Scientist: The target is the 3-hydroxyacyl-ACP dehydratase FabZ from Paenibacillus: MNEIYSLLEQRPPFLFLDKLLELEEGVYAKAVKNISMNEPFFSGHFPRQPIMPGALIMEAAAQLCAVVMGRADEQPDKLPVLIKVELMKFLKPVVPGDRLELEARLLSGTPSLAKFSVEGFVEGRKATNGILVFSFI

The starting minibinder is: DGAGEVDSEIDESDPETQKELMEKYPPIYEFWAKEAEKNGYDLSDPKQARIVFRPIIRILAFVAVVEEAANQ

Colleague: All structures and effects on binding here are a model's predictions, not measurements.

Scientist: Take D7A with A36H. The binder's strand residue Asp7 touches target Glu86, and its helical Ala36 touches target Phe14. Is this variant a stronger binder than the parent sequence, or a weaker one?

Colleague: Much weaker, by prediction, and the model cannot place it reliably. Histidine may crowd Phe14, but either mutation could be responsible.

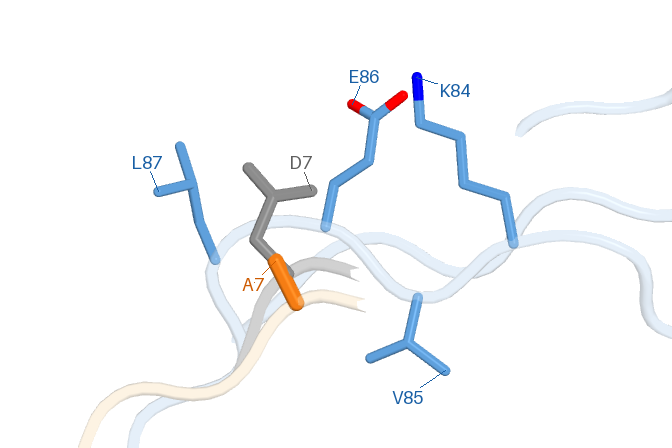
D7A near target Lys84, Val85, Glu86 and Leu87, with the old side chain gray, the new one orange and target residues blue. These views use one predicted model apiece and draw its polar contacts as dashes; some don't hold up in repeat predictions, and the text doesn't count them.

Scientist: Arg58, in the binder's third helix, forms a salt bridge with target Glu59 and touches Leu82. Is R58P an upgrade or a downgrade?

Colleague: A large predicted downgrade, with no trustworthy bound structure. Proline removes the charge and lacks the backbone NH needed for helical hydrogen bonding, so it probably distorts the helix.

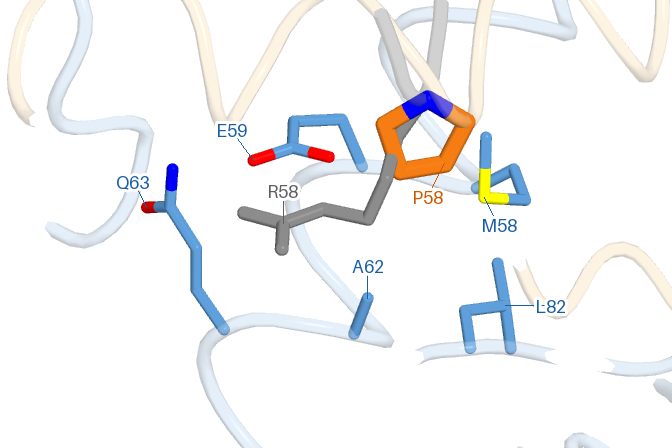
R58P laid onto the parent's pose, near target Met58, Glu59 and Leu82.

Scientist: The binder's Glu9, on the strand, only grazes target Ile83 and Lys84. Would you expect E9H to help?

Colleague: No, predicted engagement seems unaffected. Histidine just brushes Ile83, so one marginal contact apparently replaces another.

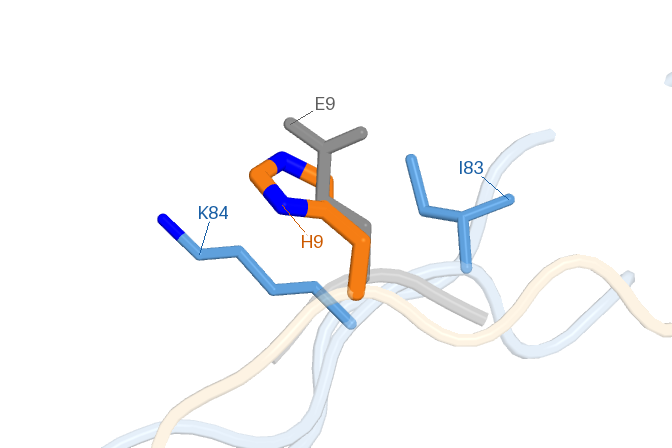
E9H near target Ile83 and Lys84.

Scientist: Does R58H strengthen, weaken or preserve binding, given arginine's contacts with target Glu59 and Leu82?

Colleague: Preserves it, by this estimate, so the parent stays. Histidine hydrogen-bonds to Glu59. The binder's Tyr41 loses its hold on target Arg11, Pro12 and Phe14, while its Asp7 gains a hydrogen bond to the target's Leu87 backbone and its Glu9 a salt bridge to Lys84. These shifts may cancel out.

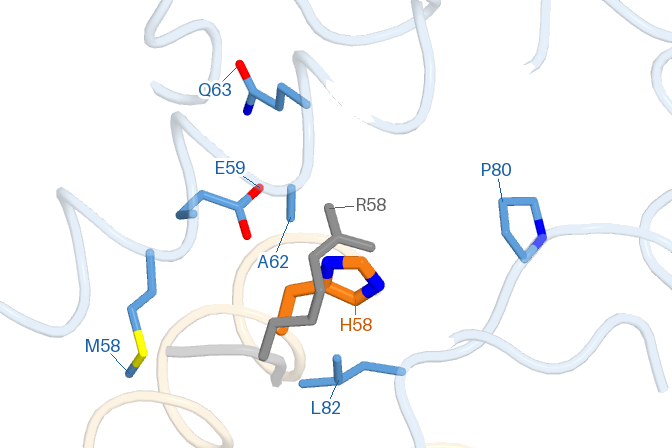
R58H near target Glu59, Pro80 and Leu82.

Scientist: Consider D7T with E9D, where the binder's strand touches target Glu86 and skims Ile83 and Lys84. Is binding preserved?

Colleague: Preserved and improved, the model predicts, making this the parent sequence. Thr7 keeps the Glu86 contact and hydrogen-bonds to the target's Leu87 backbone, while Asp9 forms a salt bridge with Lys84. The binder's Arg50 loses its bridge to the target's own Glu9. Threonine suits strands and removes a negative charge beside Glu86, though neither mutation can take sole credit.

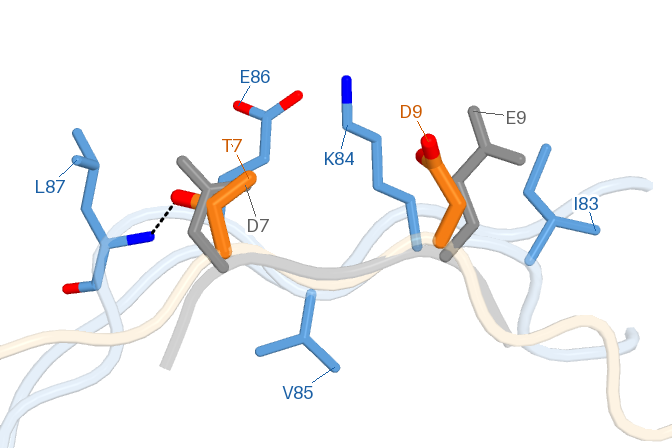
D7T and E9D near target Lys84, Glu86 and Leu87.

Scientist: Phe31, in the binder's second helix, rests against target Pro40 and Phe41. Would F31L raise or lower binding?

Colleague: Lower it sharply, in the prediction. Leucine reaches Phe41 but not Pro40. The binder's Trp32 also loses target Leu56, and its Pro55 and Ile56 lose Phe14, despite gains around target Glu9 and Gln10. The broad aromatic ring probably seats this whole hydrophobic patch.

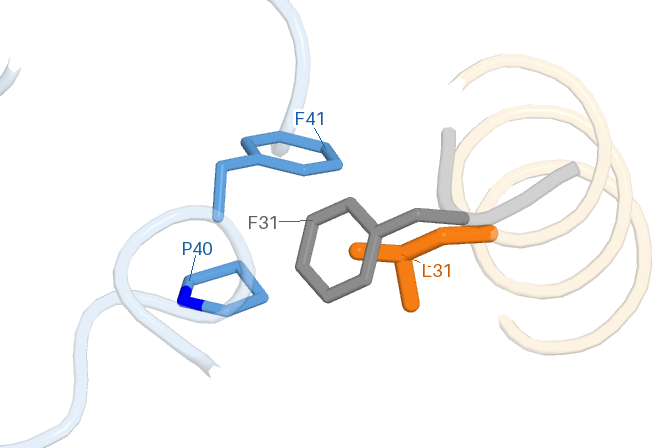
F31L near target Pro40 and Phe41.

Scientist: Ile10, just past the binder's strand, makes a backbone hydrogen bond with target Ile83. Is I10Y stronger or weaker?

Colleague: Much weaker, as modelled. The backbone bond survives, so the contacts don't explain the drop. A bulky ring may fit poorly here.

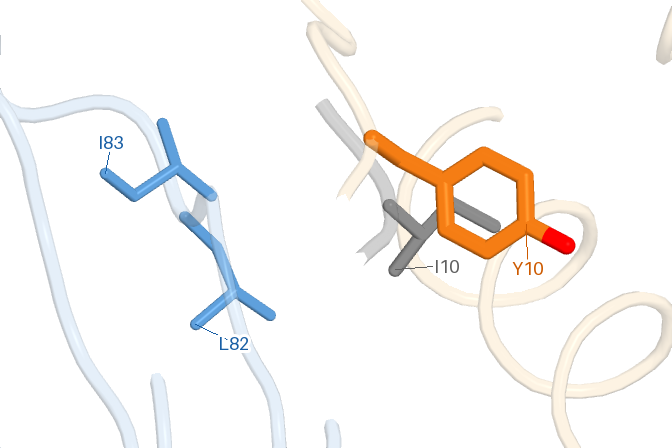
I10Y near target Leu82 and Ile83.

Scientist: The binder's Ser8 pairs its backbone with target Val85. Is S8W an upgrade or a downgrade?

Colleague: A large computed downgrade. Tryptophan keeps that bond and reaches target Met58, Leu82 and Val85, and the binder's Arg50 regains its bridge. But Thr7 loses target Glu86, and Ile10 its backbone bond to Ile83. The rigid ring seems to pry the paired strands apart.

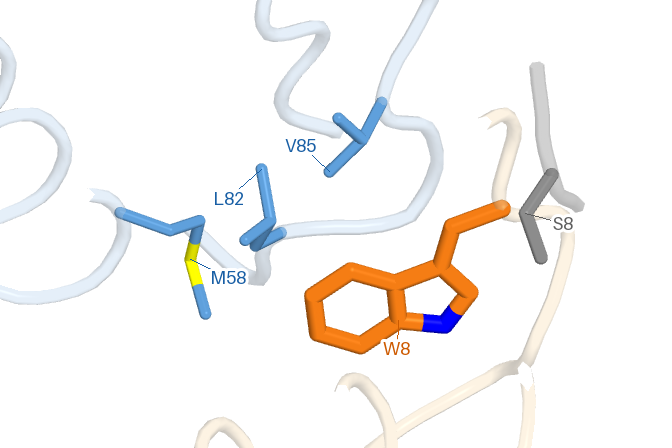
S8W near target Met58, Leu82 and Val85.

Scientist: Would G2M with I10W help? Gly2, in the binder's opening loop, scarcely meets target Phe90, and Ile10 has its backbone bond to Ile83.

Colleague: No, the pair is predicted to hinder engagement. Met2 lies against Phe90. Trp10 retains the Ile83 bond, touches target Leu82 and Val85, and hydrogen-bonds to Leu82's backbone. The binder's Arg50 bridge returns, but its Glu12 loses a hydrogen bond to that same backbone, so tryptophan may be displacing a useful interaction.

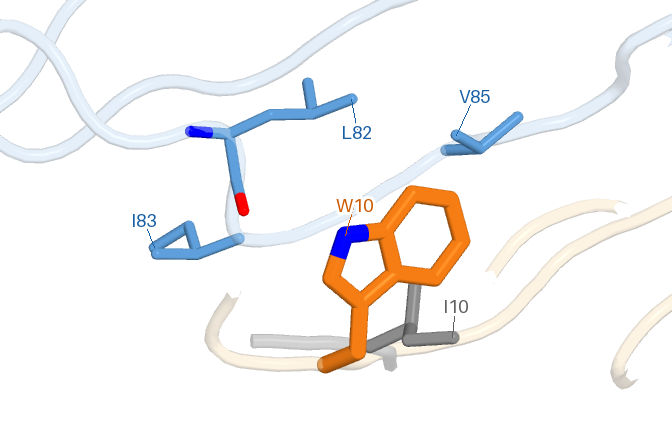
I10W near target Leu82, Ile83 and Val85.

Scientist: What is your estimate for S8K with F62V? Ser8 pairs with target Val85, while Phe62, in the binder's third helix, nestles among target Ala55, Met58, Glu59, Ala62 and Leu82.

Colleague: Weakens binding greatly, by this estimate. Lys8 bonds to the backbone of Ile83 instead, suggesting a slipped strand. Val62 misses Ala62 and Leu82, probably underfilling the pocket. The binder's Glu12 also loses contact with Leu82, though its Ile59 gains target Phe14. Either mutation could be the main cause.

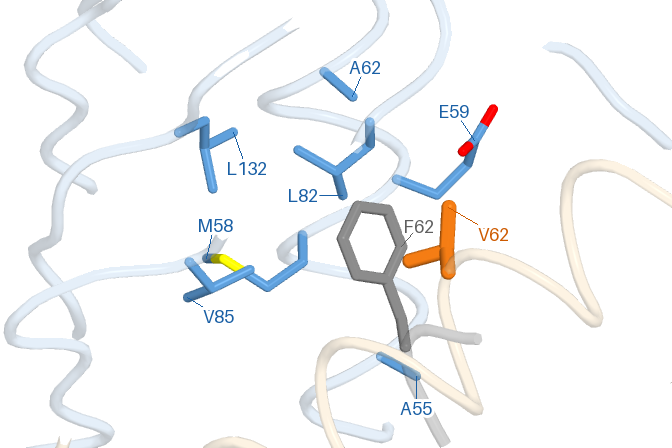
F62V near target Ala55, Met58, Glu59, Ala62 and Leu82.

Scientist: Is binding preserved with I10W alone, at the binder position paired with target Ile83?

Colleague: No, predicted binding is reduced. Tryptophan makes the same contacts as before, and the Arg50 bridge returns, this time with nothing lost. So Met2 isn't needed for a decline, and the displaced Glu12 bond cannot be the whole explanation. The contacts leave the cause open.

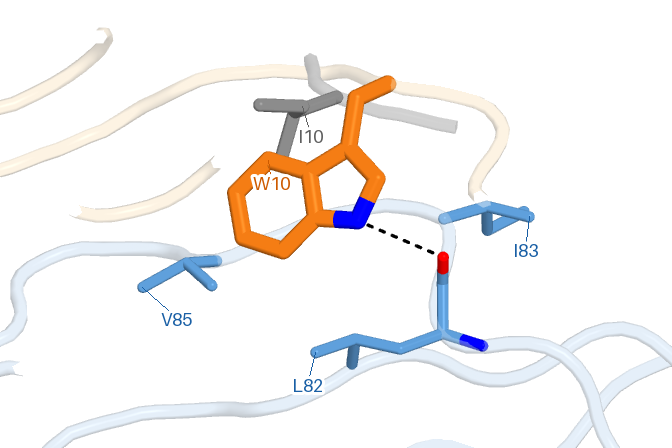
I10W near target Leu82, Ile83 and Val85.

Scientist: Would D9L with F62W raise or lower binding? The binder's Asp9 bridges to target Lys84, and its Phe62 occupies the pocket by Met58.

Colleague: Lower it, the model suggests. Leu9 touches Lys84 but offers no charge. Trp62 extends to target Val85 and Leu132 and hydrogen-bonds to Glu59, yet the binder's Val6 loses its backbone bond to target Met88, and Thr7 loses Glu86 and Leu87. The lost bridge, an overfilled pocket or both may loosen the strand.

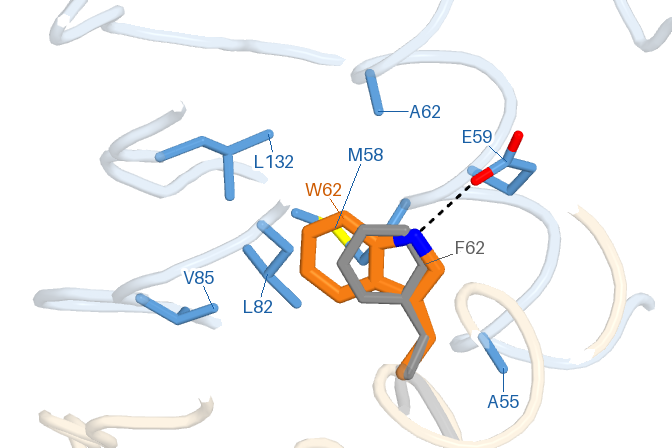
F62W near target Met58, Glu59, Val85 and Leu132.

Scientist: Pro55, in the binder's third helix, touches target Phe14. Is P55N stronger or weaker?

Colleague: A stronger binder by prediction, and the new parent sequence. Asparagine keeps that contact, and the binder's Ile59 now reaches Phe14 too. Removing proline plausibly lets the helix settle closer to the ring.

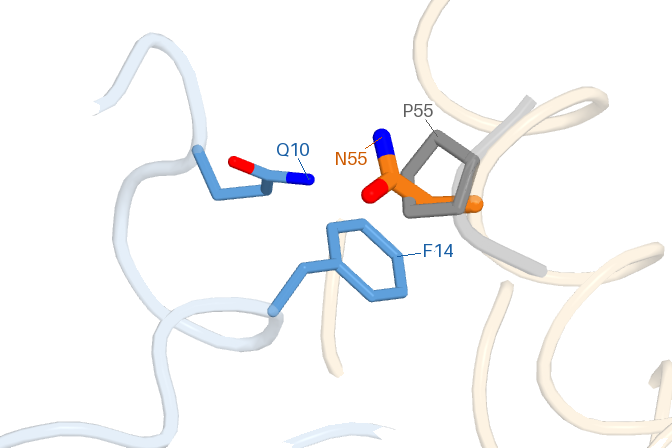
P55N near target Gln10 and Phe14.

Scientist: In this parent, the binder's Arg58 lies against target Glu59 and forms a salt bridge with it. Is R58Y an upgrade or a downgrade?

Colleague: A large predicted downgrade. Tyrosine makes only glancing contact with target Glu59 and Pro80, and the binder's Tyr41 loses target Pro13. A neutral ring apparently cannot replace the flexible, charged partner for Glu59.

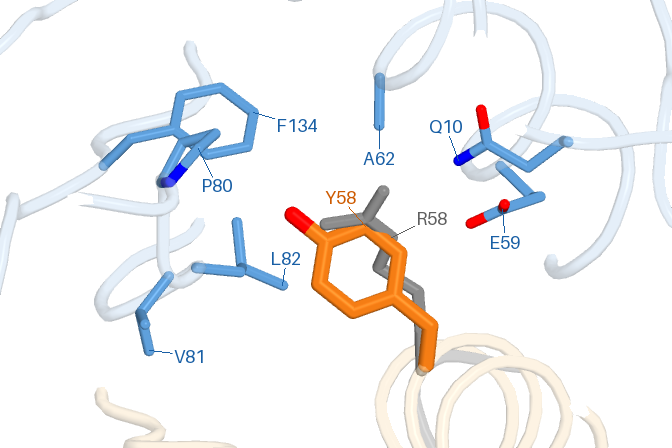
R58Y near target Glu59, Pro80 and Leu82.

Scientist: Would R58H help in this background, replacing the same bridge to target Glu59?

Colleague: No, it should hinder modelled engagement. Histidine now merely brushes Glu59 and Pro80. When it was tolerated earlier, it hydrogen-bonded to Glu59 and came with new strand contacts that this parent's Thr7 and Asp9 had since supplied. Its effect seems to depend on the surrounding sequence.

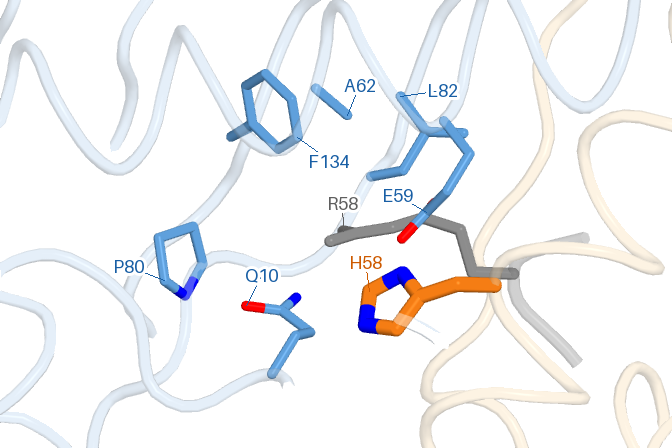
R58H near target Glu59, Pro80 and Leu82.

Scientist: Does I10M strengthen, weaken or preserve binding, where the binder's backbone meets target Ile83?

Colleague: Preserves it, by this estimate. The backbone bond remains. Flexible methionine may be accommodated where the rings of tyrosine and tryptophan are not.

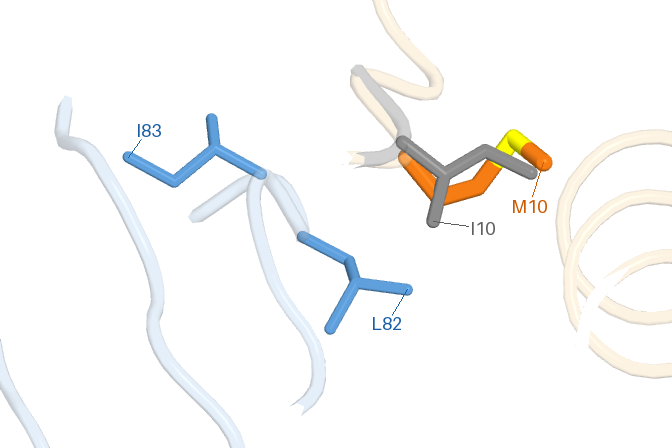
I10M near target Leu82 and Ile83.

Scientist: Val65, in the binder's third helix, contacts target Met58 and Val85. Is binding preserved with V65M?

Colleague: Yes, essentially preserved in the model. Methionine retains Val85 but not Met58. The binder's Val6 gains target Val85, while its Glu12 loses a backbone bond to Leu82 and its Val66 loses Ala55. It looks like repacking without net benefit.

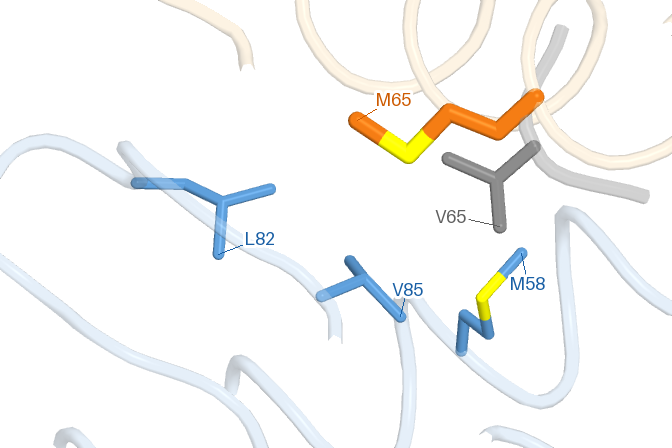
V65M near target Met58, Leu82 and Val85.

Scientist: Would S8M raise or lower binding, at the binder's backbone link to target Val85?

Colleague: Raise it, most likely, and this predicted gain makes it the parent sequence. The link holds, and the binder's Asp11 gains contact with target Ile83. Methionine adds no clear contact itself, so the reason is uncertain. Being flexible and uncharged, it may steady the strand without tryptophan's disruption.

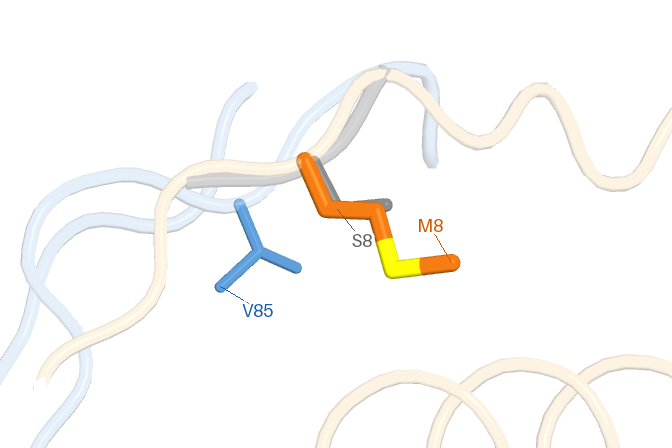
S8M near target Val85.

Scientist: Glu5, just before the binder's strand, touches target Leu87 and Lys89. Is E5M stronger or weaker?

Colleague: Neither; it is predicted to bind equivalently. Methionine keeps both contacts, suggesting the charge matters little, although the binder's Arg54 loses its hydrogen bond to the target's Pro80 backbone.

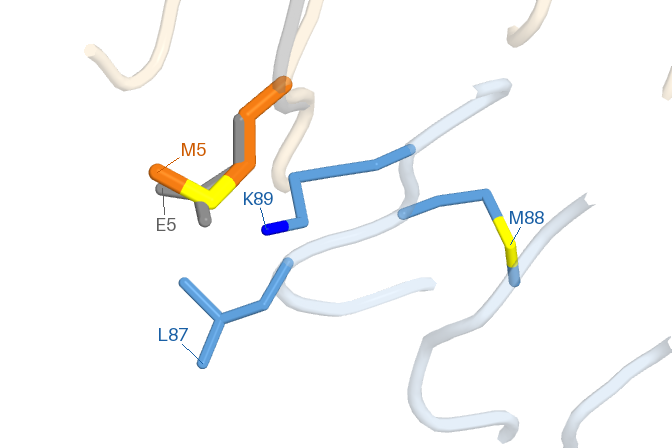
E5M near target Leu87, Met88 and Lys89.

Scientist: Which design comes out best overall?

Colleague: The one carrying D7T, E9D, P55N and S8M, predicted to bind far better than the start, with a confidently modelled interface: DGAGEVTMDIDESDPETQKELMEKYPPIYEFWAKEAEKNGYDLSDPKQARIVFRNIIRILAFVAVVEEAANQ

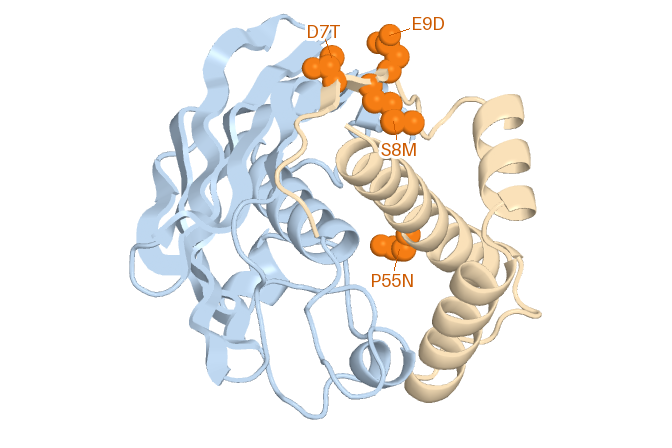
The final complex, with the target pale blue, the binder pale orange and side chains that differ from the start as orange spheres.

Scientist: What does this target want from a binder?

Colleague: The predictions favor a strand paired with the target's stretch from Leu82 to Met88, held by the backbones of binder positions 6, 8, 10 and 12. They favor methionine at 8, a flexible or branched aliphatic residue at 10, and Thr7 together with Asp9, although Asp9 ends up touching target Lys84 without a salt bridge.

On the helices, they favor binder Phe31 against target Pro40 and Phe41, and Arg58 opposite Glu59. Target Phe14 is surrounded by binder Trp32, Ala36, Tyr41, Val52, Ile56 and Ile59, with asparagine preferred to proline at 55. Phe62 seems well sized for the pocket by target Met58, though its replacements come only alongside other mutations. Binder positions 5 and 65 tolerate methionine.

The predictions argue against bulky rings at binder positions 8 and 10, shrinking Phe31, and proline or tyrosine at 58, where histidine is unreliable. Extra side-chain contacts appear to be a poor trade whenever they cost strand pairing.